The target is an HPt domain-containing protein from Bacteroidota, possibly just one domain of it.

Target sequence: MTKSFMEEEIMFNTALLEELGDNHSLLIIMNFFLTSTPKDLKELQEFVAQKNYHEIYKKAHKLKGAVAMLKAHKMVEVLLLLESAAEIDQNMTMVESLVGIFNKMYQVLERQMLEAMAVLKSDLEQNAQKN

Starting binder sequence: SDDEFERELEKLREDFERQYSRVIKEIKDILEELKKNPDDEEAIKKLEEELDEAFDDMGRVWDKFDDKLREIRRRQ

A model of the two together, with the target as the first chain:
Amino acid sequence: MTKSFMEEEIMFNTALLEELGDNHSLLIIMNFFLTSTPKDLKELQEFVAQKNYHEIYKKAHKLKGAVAMLKAHKMVEVLLLLESAAEIDQNMTMVESLVGIFNKMYQVLERQMLEAMAVLKSDLEQNAQKN
Amino acid sequence: SDDEFERELEKLREDFERQYSRVIKEIKDILEELKKNPDDEEAIKKLEEELDEAFDDMGRVWDKFDDKLREIRRRQ
């Protein structure tokens, strides 16, 4: 099956904008997410290397809240499975697989968010010139 | 029954949406404060810590949703 036939899923959309009410607020949240999440992912990898199931669970839980805020439902599902794999199953093979899947999904989300941010910044710049 | 299952899922969705909206309101309040203090590094750092806590709160909202969903599915 070719990559184009299994096209890359949309991980991010601007649905959160309707809740926040303006582009500036959405940009602040997106920037905060993109600056804080790489640190959380790095710590998750360290806890996996340590085989520290409790800390893996706690980090997955934190990441779940962040991606849920962005309405990235597919990523929430992966983190729910990761939480169970760490806390209930205590299965490192499953944990490593789910962390790998999540990292790949994050790469897609990051790219989509950067593209959306560029559009939002352009819109704000155009509106400021009209004032 | 299917009707009872659907009613339980509807109630779960409504509770989740209510809790999600509560967290979003917290976020909006934090963002309004950030907009007032765009150059104050200490204020920005404090408000970013509050954003981080709001993200954790969303995680707890999902814990409640997930626990209830598992309970409903076990009875089905």
């Amino acid at each position: 099956m070719t990559k184009s036939f299994m096209e890359e899923e949309i991980m991010f959309n601007t649905a959160l904008l309707e809740e926040l009410g303006d582009n500036h607020s959405l940009l602040i949240i997106m920037n905060f997410f993109l600056t804080s999440t790489p640190k959380d992912l790095k710590e998750l990898q360290e806890f996996v290397a340590q085989k520290n199931y409790h800390e893996i669970y706690k980090k997955a839980h934190k990441l779940k809240g962040a991606v849920a805020m962005l309405k990235a439902h597919k990523m929430v599902e992966v983190l729910l499975l990761l939480e169970s794999a760490a806390e209930i199953d205590q299965n490192m093979t499953m944990v490593e697989s789910l962390v790998g899947i999540f990292n790949k999904m994050y790469q897609v989300l990051e790219r989509q968010m950067l593209e959306a941010m560029a559009v939002l910044k352009s819109d704000l710049e155009q509106n400021a010139q009209k004032n | 029954s299917d009707d009872e299952f659907e009613r339980e899922l509807e109630k779960l969705r409504e509770d989740f949406e209510r809790q999600y909206s509560r967290v979003i309101k917290e976020i909006k309040d934090i963002l309004e404060e950030l907009k007032k203090n765009p150059d104050d590094e200490e204020a920005i750092k404090k408000l970013e810590e509050e954003l981080d806590e709001a993200f954790d709160d969303m995680g707890r909202v999902w814990d409640k949703f997930d626990d209830k969903l598992r309970e409903i599915r076990r009875r089905q």

All structures and binding effects here are computed, and however plausible, none has been measured.

Editing binder Tyr20 to Phe improves predicted binding: agree or disagree? Disagree; it comes out worse. Tyr20, on the first helix, hydrogen-bonds to the backbone of target Met69 and rests against target Lys71. Phe lacks the hydroxyl, which may matter in this setting, but the variant has no reliable pose to check. The starting binder remains the working design, the one each new edit builds on.

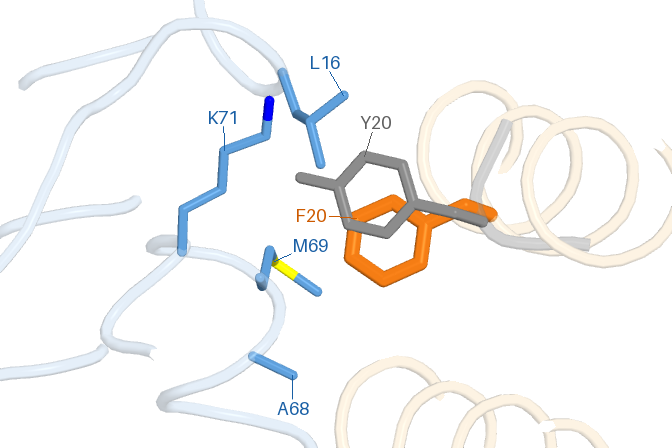
Binder Tyr20 to Phe near target Leu16, Ala68, Met69 and Lys71, with the old side chain gray, the new one orange and target residues blue. The close-ups each come from a single predicted structure, whose polar contacts are dashed; the text follows the consensus of the predictions, so the two can differ.

Assume the binder takes Leu31 to Met, Leu51 to Val and Asp56 to Ser. Is binding predicted to drop? Yes, and the edits are discarded. Leu31 lies against target Ser25, Ile28 and Ile29, and Leu51, on the second helix, against target Ile29 and Phe32. Asp56 only grazes the target. Reshaping the leucines may spoil a hydrophobic fit, though the new pose is too uncertain to tell.

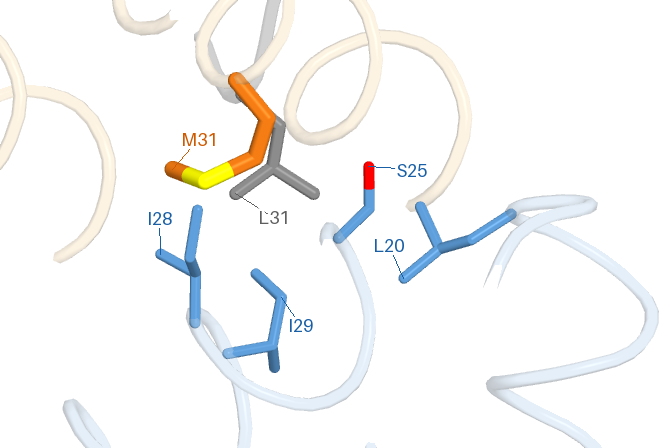
Binder Leu31 to Met near target Leu20, Ser25, Ile28 and Ile29.

Is predicted binding tighter or looser after binder Ile24 to Leu and Leu51 to Tyr? Looser, so the working design stands. Ile24 touches target Glu19, while Leu51 meets target Ile29 and Phe32. A bulky tyrosine could crowd that patch, but without a dependable pose neither edit can be singled out.

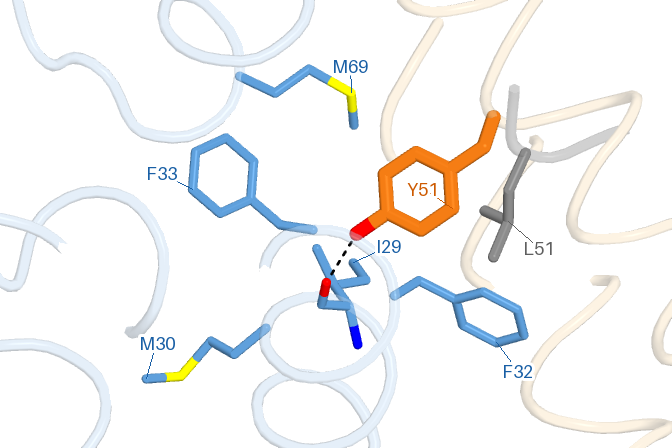
Binder Leu51 to Tyr near target Ile29, Phe32, Phe33 and Met69.

A binder with Asp56 to Glu, Met58 to Leu and Arg70 to Glu is predicted to beat the working design: agree or disagree? Disagree; it does worse and is set aside. Asp56 and Arg70 make little or no contact, whereas Met58 covers target Gly65, Ala68 and Met69. That makes branched Leu58 a suspect, although no trustworthy pose shows where it sits.

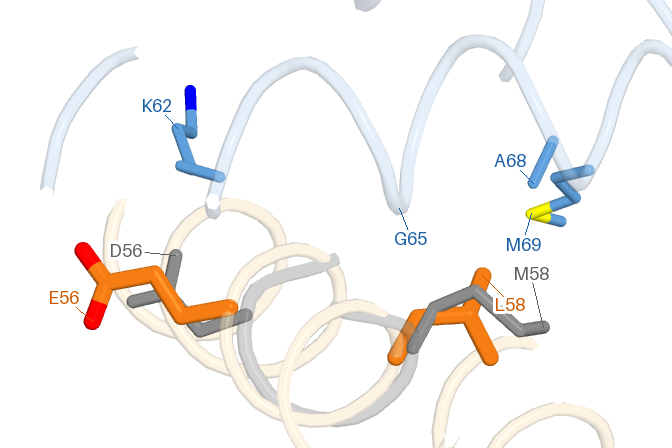
Binder Met58 to Leu and Asp56 to Glu near target Lys62, Gly65, Ala68 and Met69.

Suppose the binder gets Lys28 to Val, Phe55 to Leu and Asp66 to Thr. Does predicted binding fall? No, it rises, giving a new working design. Lys28 reached the Glu19 backbone and Leu20 of the target; Val28 instead meets target Ser25 and Ile29, a plausible home for a small nonpolar group. Leu55 keeps target Phe32 but releases Ala66 and Met69, and Thr66 leaves target Leu80. Meanwhile, binder Glu17 gains a salt bridge to target Lys71. The edits share the credit.

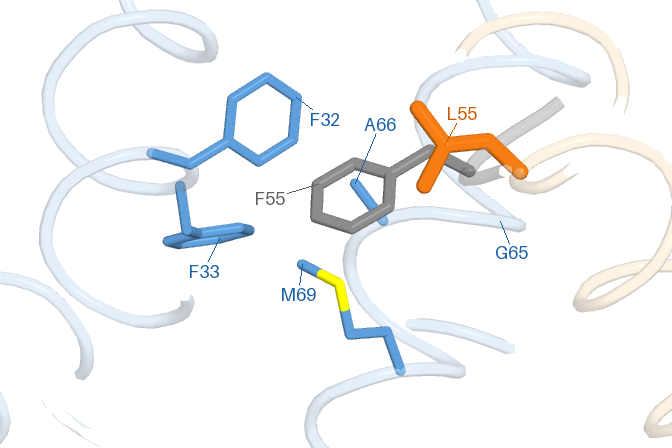
Binder Phe55 to Leu near target Phe32, Phe33, Gly65, Ala66 and Met69.

Does the prediction favor tighter or looser binding after binder Glu17 to Asp? Tighter, and the edit is kept. The shorter acid on the first helix gives up the salt bridge with target Lys71 and stays near the like charge of target Glu19. These contacts do not explain the gain.

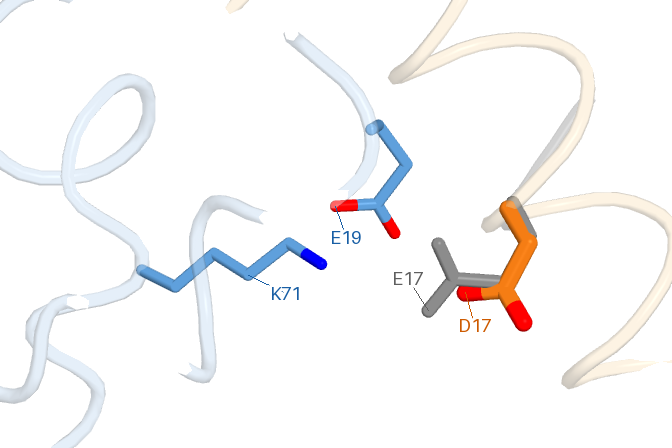
Binder Glu17 to Asp near target Glu19 and Lys71.

Binder edits Ile27 to Met, Leu31 to Ala and Arg60 to Asp should raise computed affinity: true or false? True, and all are carried forward. Met27 retains the contacts with target Ile29 and Met69. Ala31 keeps target Ile28 and trades Phe32 for Ser25 and Ile29, perhaps letting the helix settle closer. Where Arg60 had no stable partner, Asp60 hydrogen-bonds to target His61. Binder Tyr20 and Ile24 also reach target Leu16. Any of these could contribute.

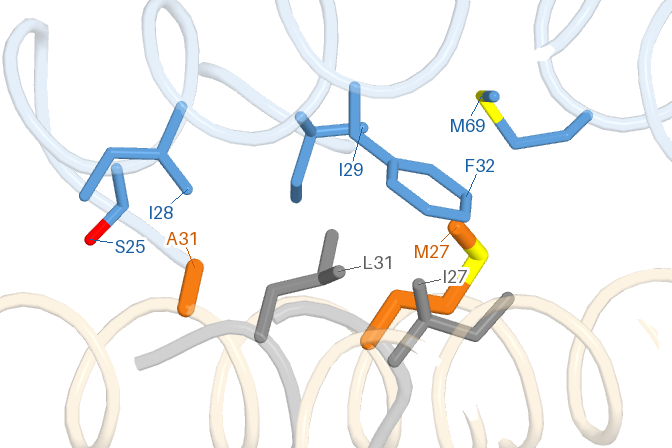
Binder Leu31 to Ala and Ile27 to Met near target Ser25, Ile28, Ile29, Phe32 and Met69.

Imagine Ile24 to Gly and Lys35 to Arg in the binder. Is binding expected to weaken? No, it is expected to strengthen, and this becomes the working design. Gly24 only brushes the hydrophobic patch Ile24 covered, target Leu16, Leu17, Leu20 and Met69, but binder Val23 now reaches Met69. Arg35 stays against target His24 and Ile28, without the lysine's salt bridge to Asp22. Removing bulk may let the helix reseat, though the contacts leave the gain largely unexplained.

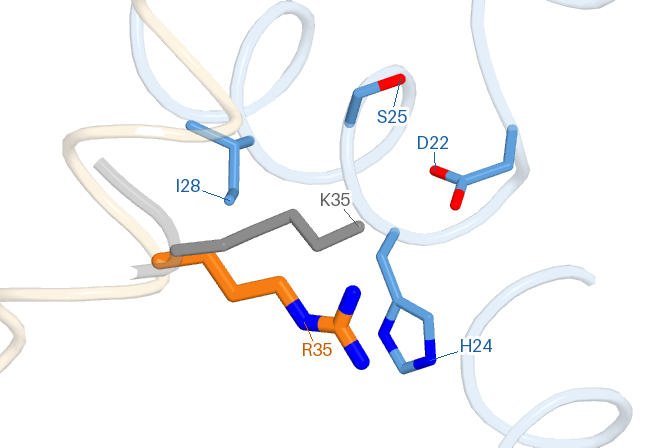
Binder Lys35 to Arg near target Asp22, His24, Ser25 and Ile28.

Tighter or looser modelled binding after binder Met27 to Gln? Far looser, so Met27 stays. It sits against target Ile29 and Met69, as isoleucine did before it. Glutamine has a similar length but ends in a polar amide, probably a poor match for those greasy neighbors. The variant yields no convincing pose.

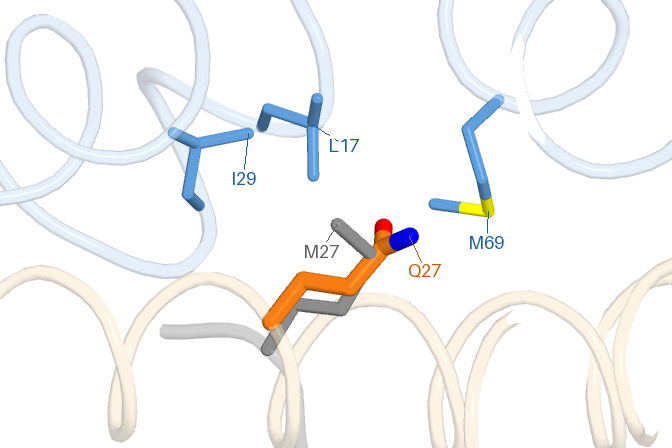
Binder Met27 to Gln, laid onto the earlier design's pose, near target Leu17, Ile29 and Met69.

The binder with Glu48 to Asn, Leu51 to Ala and Asp63 to Asn has the stronger predicted binding: agree or disagree? Disagree; it is much weaker and is dropped. Asn48 and Ala51 still touch target Phe32, though with smaller side chains. Asn63 keeps a hydrogen bond to target His61 and escapes the like charge of Glu83, but its salt bridge to target Lys64 becomes a neutral hydrogen bond. Thinner packing and the lost charge pair are both possible causes.

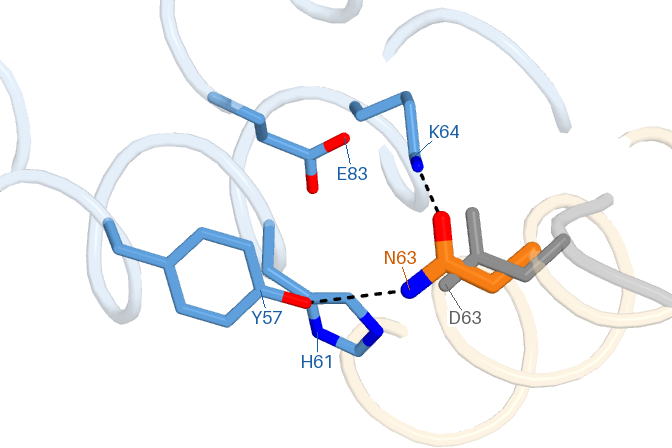
Binder Asp63 to Asn near target Tyr57, His61, Lys64 and Glu83.

Assume binder edits Glu48 to Phe, Asp52 to Asn and Met58 to Tyr. Is binding predicted to drop? Yes, steeply, and none is kept. Phe48 still meets target Phe32. Asn52 touches that ring too, but swaps the salt bridge with target Lys62 for a hydrogen bond. Tyr58 holds target Gly65 and Met69 while losing Ala68. The design may suffer from the missing charge, the rigid ring at 58, or both.

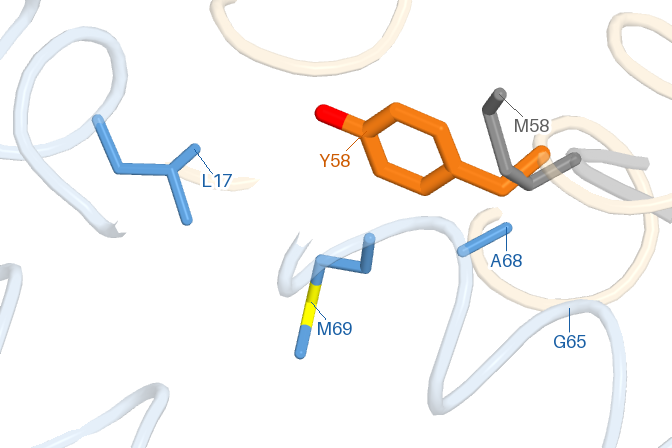
Binder Met58 to Tyr near target Leu17, Gly65, Ala68 and Met69.

Is the computed fit tighter or looser after binder Trp62 to Gln? Tighter, making this the working design. On the second helix, Gln62 keeps the tryptophan's contacts with target Lys64 and Val76 and lets go of His73. A slimmer, polar side chain may suit a spot beside a lysine, though no new contact accounts for the improvement.

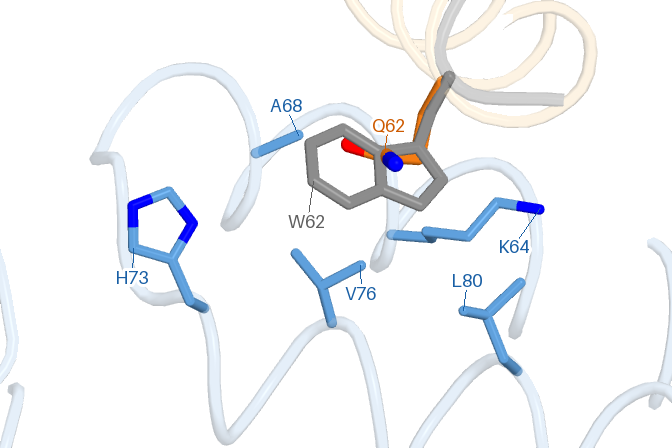
Binder Trp62 to Gln near target Lys64, Ala68, His73, Val76 and Leu80.

Tyr20 to Ala, Met58 to Val and Arg73 to Lys give a better predicted binder: agree or disagree? Disagree; it is about equal, and the working design is unchanged. Ala20 loses the hydrogen bond to target Met69 and most of its packing, Val58 loses target Ala68, and position 73 stays off the interface. Possibly in compensation, binder Phe16 reaches target Ala68 and binder Asp17 pairs with target Lys71. Tyrosine at 20 thus seems dispensable in some settings.

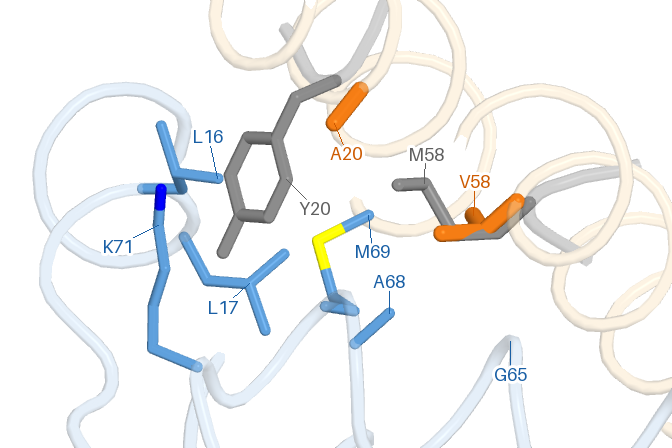
Binder Tyr20 to Ala and Met58 to Val near target Leu16, Leu17, Gly65, Ala68, Met69 and Lys71.

Suppose binder Met58 to Asn is introduced alone. Does predicted binding fall? Yes, by a wide margin, so Met58 remains. Asn58 hydrogen-bonds to the backbone of target Gly65 but no longer covers Ala68 or Met69, and binder Tyr20 also loses target Met69. One polar bond apparently cannot replace methionine's long nonpolar reach.

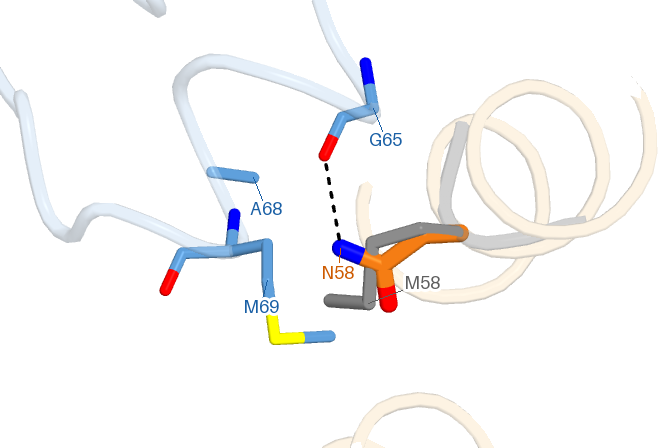
Binder Met58 to Asn near target Gly65, Ala68 and Met69.

Tighter or looser predicted binding after binder Glu32 to Gln and Met58 to Val? Much looser, and both are discarded. Glu32 had no lasting contact, and Gln32 merely skims target Ser25. Val58 retains only target Gly65, losing Ala68 and Met69. Its short reach is the likelier cause, since this time binder Phe16 does not step in.

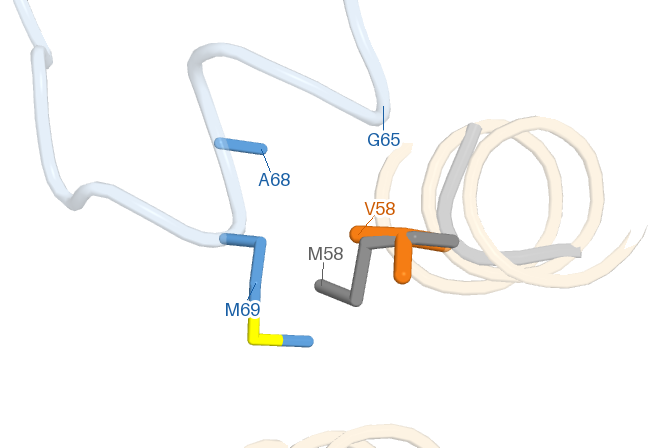
Binder Met58 to Val near target Gly65, Ala68 and Met69.

Pairing binder Asp56 to Val with Met58 to Val improves predicted binding: true or false? False; it is worse, so neither is kept. Val56 stays against target Lys62 and adds a backbone hydrogen bond to His61. Val58 again misses target Ala68, while binder Tyr20 loses its hold on target Leu16 and Met69. Those losses seem to outweigh the new bond.

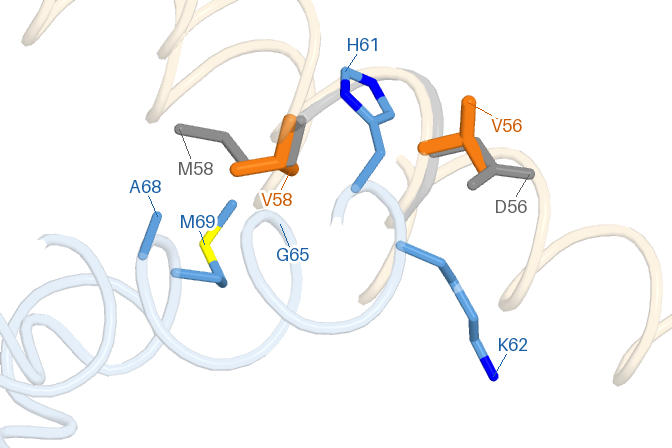
Binder Met58 to Val and Asp56 to Val near target His61, Lys62, Gly65, Ala68 and Met69.

The best design overall is the one completed by Trp62 to Gln. It has a confidently modelled interface and far better predicted binding than the start.

Final binder sequence: SDDEFERELEKLREDFDRQYSRVGKEMVDIAEELRKNPDDEEAIKKLEEELDEALDDMGDVQDKFTDKLREIRRRQ

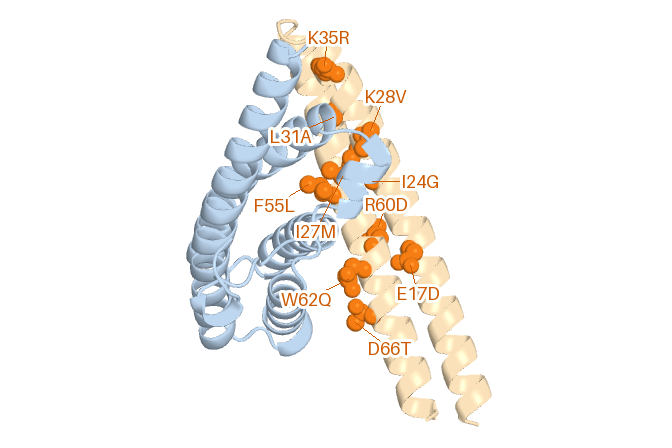
The final complex, with the target pale blue, the binder pale orange and side chains that differ from the start as orange spheres.

Against this target, the predictions favor a nonpolar core: binder Met27 on target Ile29 and Met69, and long, flexible binder Met58 across target Gly65, Ala68 and Met69. Binder Tyr20 and Val23 add to the cover on target Met69, and binder Leu51 meets target Phe32. Around that core, they favor binder acids at 52, 60 and 63, facing target Lys62, His61 and Lys64 respectively. Smaller side chains fare well at binder positions 24, 28, 31, 55 and 62, though only Gln62 is tested alone.

The clearest things the predictions disfavor are polar amides at binder positions 27 and 58. With less certainty, because those edits come in groups, they also disfavor branched or aromatic replacements at 58, replacing Leu51, and neutralizing Asp52 or Asp63.